# Supplementary Note: Side-Chain Substitutions in an Antibody Fv Against the Ribonuclease P Protein Component

## The starting design and how it sits

The target is the protein component of ribonuclease P from Calditrichota, possibly a single domain of it. The binder is an antibody Fv with one heavy and one light variable domain. Every structure and every outcome below is computed by a prediction model; nothing here is measured, and whether any of these designs really binds is unknown.

Target sequence: MSSKKFALPRKKILKRAAEIQAVFDAGIKRSGKYLTLFLKPESVGHEKFAVFINRRVGKAVQRNRMKRLIREIYRLHPDWFRGYSVIIYIKRFRDDYHYLEREVHQLLSRQA

Starting design, heavy then light: VH: EVQLVESGGGLVQPGGSLRLSCAASGFTLSNYDMHWVRQAPGKGLEWVASIESYDDFTSYADSVKGRFTISADTSKNTAYLQMNSLRAEDTAVYYCARYRYVYLDGSPFQVADYWGQGTLVTVSS VL: DIQMTQSPSSLSASVGDRVTITCRASQSIGSALAWYQQKPGKAPKLLIYSGSTLKSGVPSRFSGSRSGTDFTLTISSLQPEDFATYYCQQYLYARDTFGQGTKVEIK

Residues are numbered sequentially along each chain. In the modelled complex the heavy chain does most of the work. Its first two loops place acidic side chains near a basic stretch of the target: heavy D33 pairs with target K29, heavy E52 with K91, and heavy D55 with R110. Its third loop covers an aromatic patch, where heavy Y101, Y103 and P108 lie against target residues that include F24, F52 and Y89, while heavy R100 pairs with target D25. The light chain adds L92, resting on target R55. Each round below makes substitutions in the best design so far, the baseline.

## The second heavy loop and the target's basic strand

Round 1 combines heavy Y32S + E52K + P108Y. Y32 only grazes target K29. E52 hydrogen-bonds to target S31 and T36 and forms a salt bridge with K91, and P108 sits against F24, F52 and Y89. Predicted binding is sharply reduced, and the baseline stays as it was. The model no longer places the binder with confidence, so there are no new contacts to read. E52K sets a positive charge near target lysines, a likely source of repulsion, but the three substitutions cannot be separated.

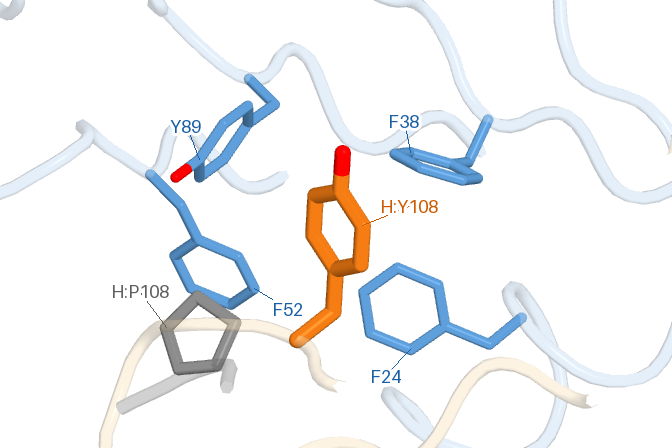
Heavy P108Y near target F24, F38, F52 and Y89, with the old side chain in gray, the new one in orange and target residues in blue. Dashes in these pictures mark polar contacts in a single prediction; the text counts only contacts that most of the models share.

Round 2 pairs heavy Y54D with light A94E. Y54 lies against target R110, and A94 comes only loosely near R56. Predicted binding is improved, and this design becomes the baseline. D54 now forms a salt bridge with R110 and hydrogen bonds with S31, while E94 finds no steady partner. Nearby, heavy D55 switches its salt bridge from R110 to K91. An acid facing a basic residue is a plausible reason for the gain, though light A94E arrives in the same step.

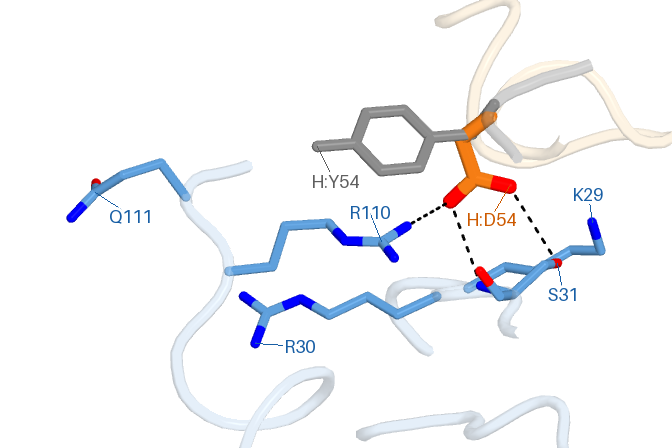
Heavy Y54D near target K29, R30, S31, R110 and Q111.

Round 3 tests heavy S30G + D55E. S30 makes slight contact with target K29; D55 touches S31 and forms a salt bridge with K91. The calculation sees essentially no change, and the baseline is kept. E55 pairs with R110 instead of K91 and touches S31 and G32, while G30 still only skims K29. The acid probably exchanges one basic partner for another at little net gain.

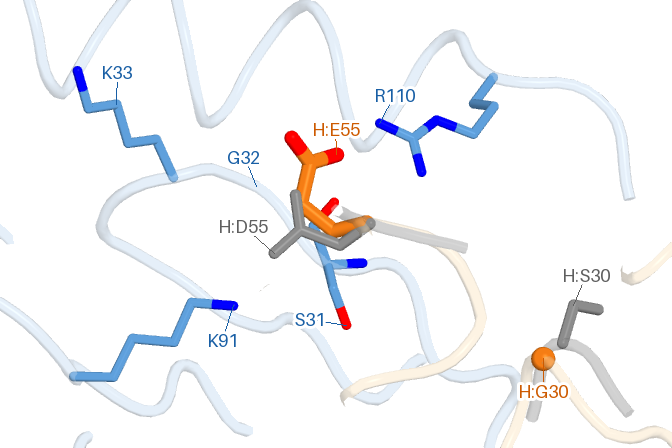
Heavy D55E and S30G near target S31, G32, K33, K91 and R110.

## The first and third heavy loops

Round 4 brings heavy N31W + G106M. The N31 side chain hydrogen-bonds to the backbone of target K29, and G106 lies loosely by F52. The pair is disfavored by the calculation, and the baseline stands. W31 rests on target G27 and I28 but no longer has the hydrogen bond to K29; M106 gains nothing firm. Losing that polar contact may matter more than the added aromatic surface, although G106M could share the blame.

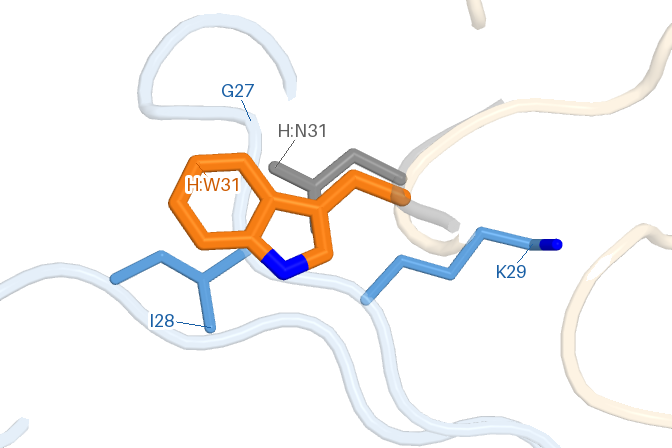
Heavy N31W near target G27, I28 and K29.

Round 5 changes three neighbors, heavy R100S + Y101D + V102I. R100 forms a salt bridge with target D25. Y101 lies against F24, K29 and F38, and its backbone hydrogen-bonds to Q21, a residue that V102 touches only lightly. Together they are predicted to destabilize the complex severely, so nothing is carried forward. No confident placement remains to examine. A charged aspartate is a poor match for aromatic F24 and F38, which may contribute, but no single substitution is isolated.

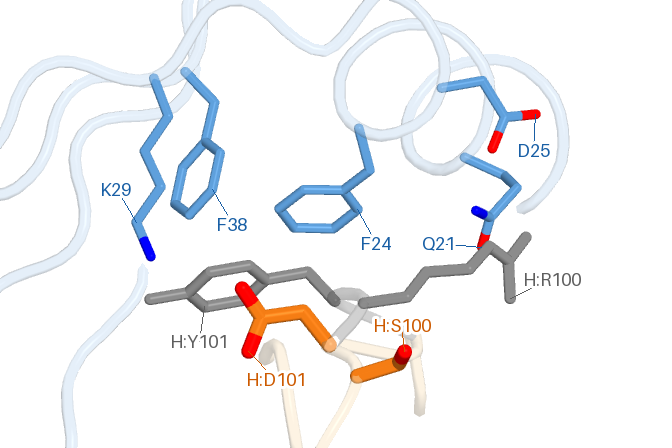
Heavy Y101D and R100S near target Q21, F24, D25, K29 and F38.

Round 6 returns to two of those positions with heavy D55S + R100K + Y101W. In the baseline, D55 touches target S31 and pairs with K91, R100 pairs with D25, and Y101 spans F24, K29 and F38. Predicted affinity rises, and the triple substitution becomes the baseline. W101 keeps its backbone hydrogen bond to Q21 and its contact with F24 and F38, adding Y89 while leaving K29. S55 still touches S31, and K100 stays only loosely near D25. Heavy E52 also gains a salt bridge with K29. The larger aromatic side chain suits an aromatic patch, but the credit belongs to the set.

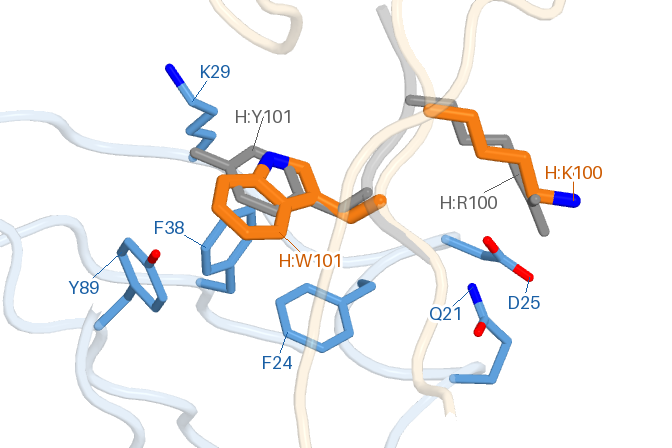
Heavy Y101W and R100K near target Q21, F24, D25, K29, F38 and Y89.

## The basic edge and the aromatic patch

Round 7 joins heavy F57D with light L92Y. F57 packs against target K91 and R92, and L92 against R55. The combination is predicted to stabilize the complex, and it becomes the baseline. D57 forms salt bridges with both K91 and R92; Y92 still covers R55 and adds a hydrogen bond to it. Opposite charge at position 57 is a likely contributor, but the light-chain change may help too.

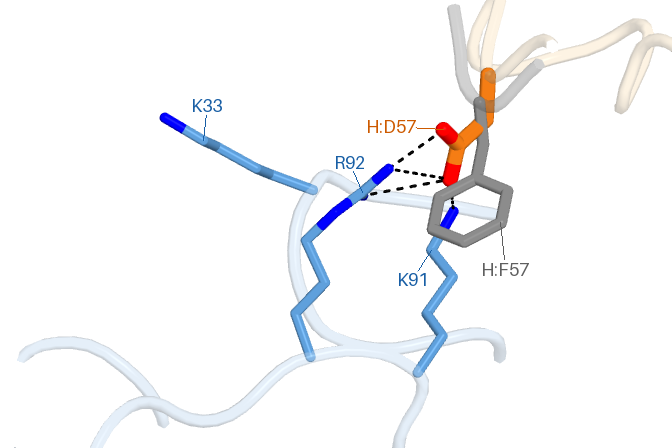
Heavy F57D near target K33, K91 and R92.

Round 8 makes heavy S55N + Y103I. S55 touches target S31. Y103 packs among A17, I20, F24 and F52, with a backbone hydrogen bond to Q21. Predicted binding is about the same, leaving the baseline in place. The N55 side chain adds a hydrogen bond to the backbone of G32. I103 keeps A17, I20, F52 and the Q21 hydrogen bond but leaves F24, while heavy E52 loses its contacts with K29. Isoleucine, being apolar, probably preserves enough of the greasy contact.

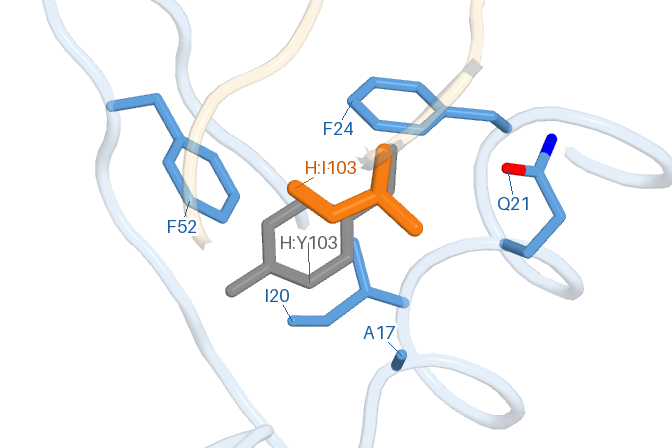
Heavy Y103I near target A17, I20, Q21, F24 and F52.

Round 9 substitutes heavy D54E + D57Q. D54 forms salt bridges with target K29 and R110 and hydrogen-bonds to S31; D57 pairs with K91 and R92. The prediction barely moves, and the baseline holds. E54 keeps R110 and a hydrogen bond to the backbone of S31 but loses its salt bridge with K29. Q57 gives up both salt bridges, yet its side chain hydrogen-bonds to the backbone of G32 and K33. Those new polar contacts may offset the lost charge pairing.

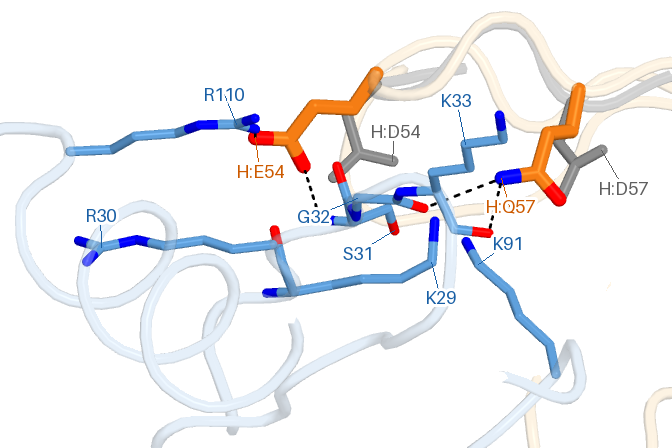
Heavy D54E and D57Q near target K29, R30, S31, G32, K33, K91 and R110.

Round 10 combines heavy D57H + Y103N with light Y93W. D57 holds its two salt bridges, Y103 its place among A17, I20, F24 and F52, and light Y93 has no steady contact. Predicted affinity falls steeply, and the baseline is retained. H57 finds no steady partner, N103 loses A17 and F52, and W93 merely skims R56. Heavy E52 also loses its contacts with K29. A smaller, polar side chain on the greasy patch and the missing acid at 57 are both plausible causes, with no way to divide them.

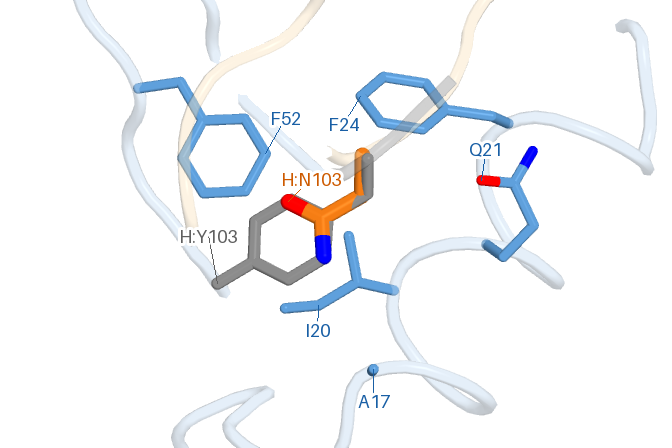
Heavy Y103N near target A17, I20, Q21, F24 and F52.

## Acidic contacts and the light-chain edge

Round 11 tries heavy E52D + F109Y. E52 forms salt bridges with target K29 and K91 and hydrogen-bonds to S31 and T36; F109 lightly touches R55. Predicted binding is unchanged within the model's resolution, and the baseline stays. D52 keeps both salt bridges and S31 but loses T36, while Y109 gains a hydrogen bond to R55. Heavy D33 and D54 lose their salt bridges with K29. Retaining the negative charge at 52 probably limits the cost of a shorter side chain.

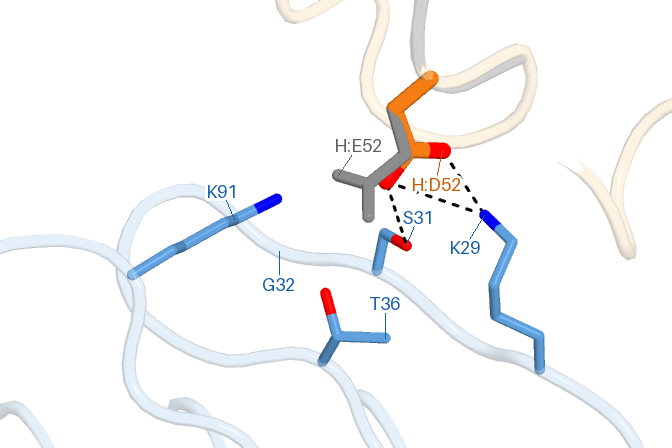
Heavy E52D near target K29, S31, G32, T36 and K91.

Round 12 sets heavy S30G beside S55H. S30 skims target K29, and S55 touches S31. The calculation favors neither design over the other, so the baseline remains. G30 behaves as S30 did, and H55 adds only G32 to its contact with S31, too little, it seems, to shift the prediction.

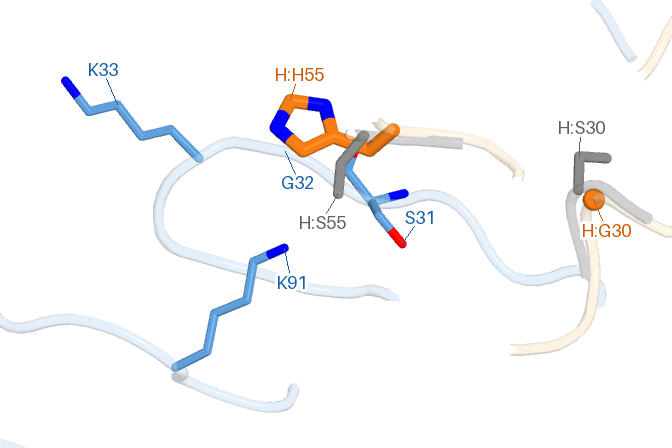
Heavy S55H and S30G near target S31, G32, K33 and K91.

Round 13 repeats heavy E52D, now with light D96P. E52 has the contacts described in Round 11, and D96 has no steady contact with the target. Again there is no real change, and the baseline is kept. D52 holds K29, K91 and S31, P96 remains without a steady contact, and heavy D33 and D54 again lose their salt bridges with K29. With either partner, the shorter acid looks about as good as the longer one.

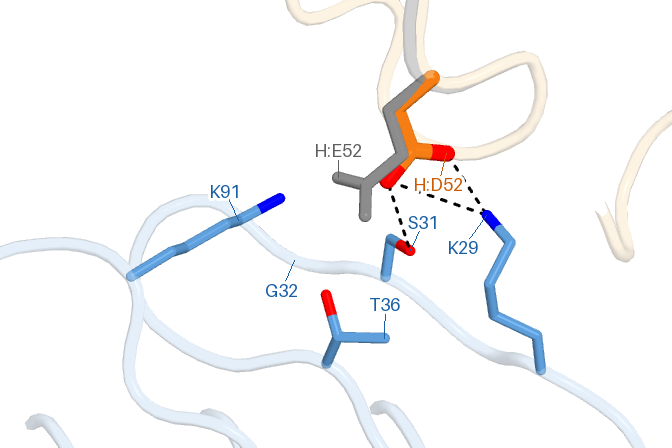
Heavy E52D near target K29, S31, G32, T36 and K91.

Round 14 pairs heavy D54E with light Y92Q. D54 binds target K29, S31 and R110 in the model, and Y92 packs on and hydrogen-bonds to R55. Predicted affinity stays level, and the baseline is not replaced. E54 keeps R110 and the backbone of S31, whereas Q92 only grazes R55. Heavy N31 and D33 also lose their contacts with K29. The contacts do not explain why these losses cost so little.

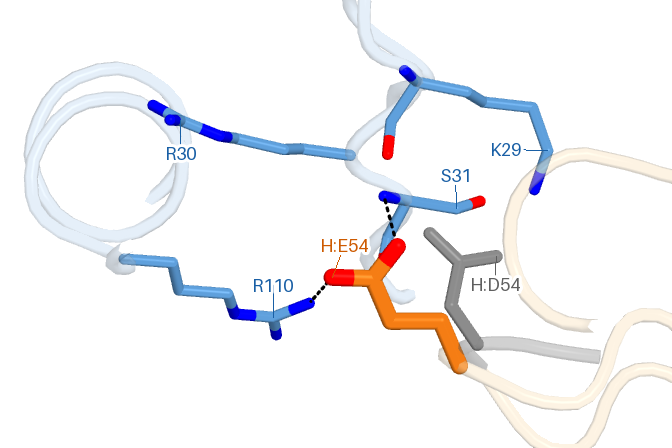
Heavy D54E near target K29, R30, S31 and R110.

Round 15 alters the light chain alone, Y92F + E94G. Y92 packs on target R55 and hydrogen-bonds to it; E94, by now engaged, hydrogen-bonds to N54 and forms a salt bridge with R56. Predicted binding is unchanged, and the baseline stands. F92 keeps the packing without the hydrogen bond, and G94 barely reaches R56. This edge may contribute little to the prediction, since the contacts lost would otherwise suggest a penalty.

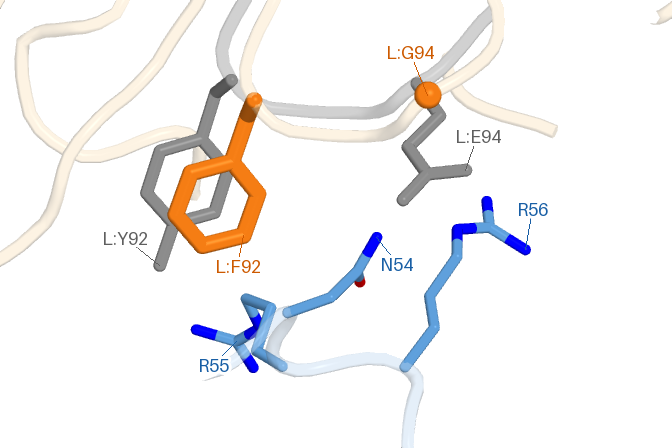
Light Y92F and E94G near target N54, R55 and R56.

## The final design

The best design overall is the one from Round 7. It carries heavy Y54D + D55S + F57D + R100K + Y101W and light L92Y + A94E, and its predicted binding is far better than that of the starting design.

Final design, heavy then light: VH: EVQLVESGGGLVQPGGSLRLSCAASGFTLSNYDMHWVRQAPGKGLEWVASIESDSDDTSYADSVKGRFTISADTSKNTAYLQMNSLRAEDTAVYYCARYKWVYLDGSPFQVADYWGQGTLVTVSS VL: DIQMTQSPSSLSASVGDRVTITCRASQSIGSALAWYQQKPGKAPKLLIYSGSTLKSGVPSRFSGSRSGTDFTLTISSLQPEDFATYYCQQYYYERDTFGQGTKVEIK

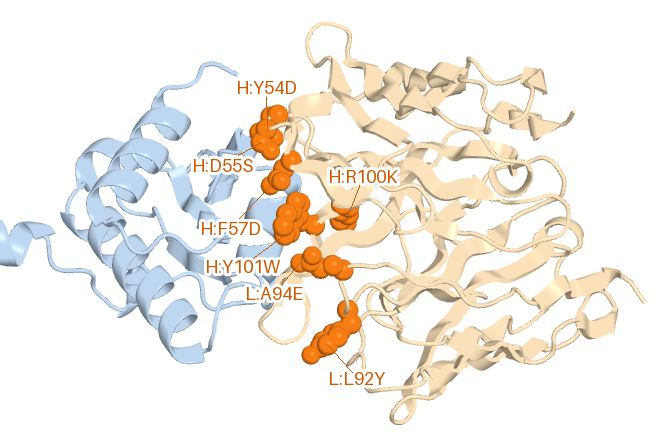
The whole final complex, with the target in pale blue, the binder in pale orange and the side chains that differ from the start as orange spheres.

## What this target wants from a binder

The predictions favor acidic side chains facing the target's basic residues K29, K91, R92 and R110. At heavy 52 and 54, aspartate and glutamate score alike. At heavy 57, aspartate arrives with a gain and glutamine holds level, while histidine appears only in a round that fails badly. Lysine at heavy 52 also appears only in a failed combination, so placing positive charge here looks unwise, though unproven.

The aromatic patch around F24, F38, F52 and Y89 calls for large, mostly apolar side chains. Tryptophan at heavy 101 comes with a gain, and tyrosine or isoleucine serves at 103. Aspartate at 101 and asparagine at 103 both occur in sharply worse combinations. Proline at 108 is best left alone on present evidence, as is asparagine at 31, with the same caution about shared blame. A basic residue at heavy 100, near target D25, is a reasonable choice.

Other positions are forgiving. Heavy 55 accepts serine, asparagine, histidine or an acid, and heavy 30 accepts glycine. On the light chain, 92 tolerates tyrosine, phenylalanine or glutamine, and 94 tolerates glycine, so the predictions give more reason to protect the heavy-chain contacts than to refine this edge.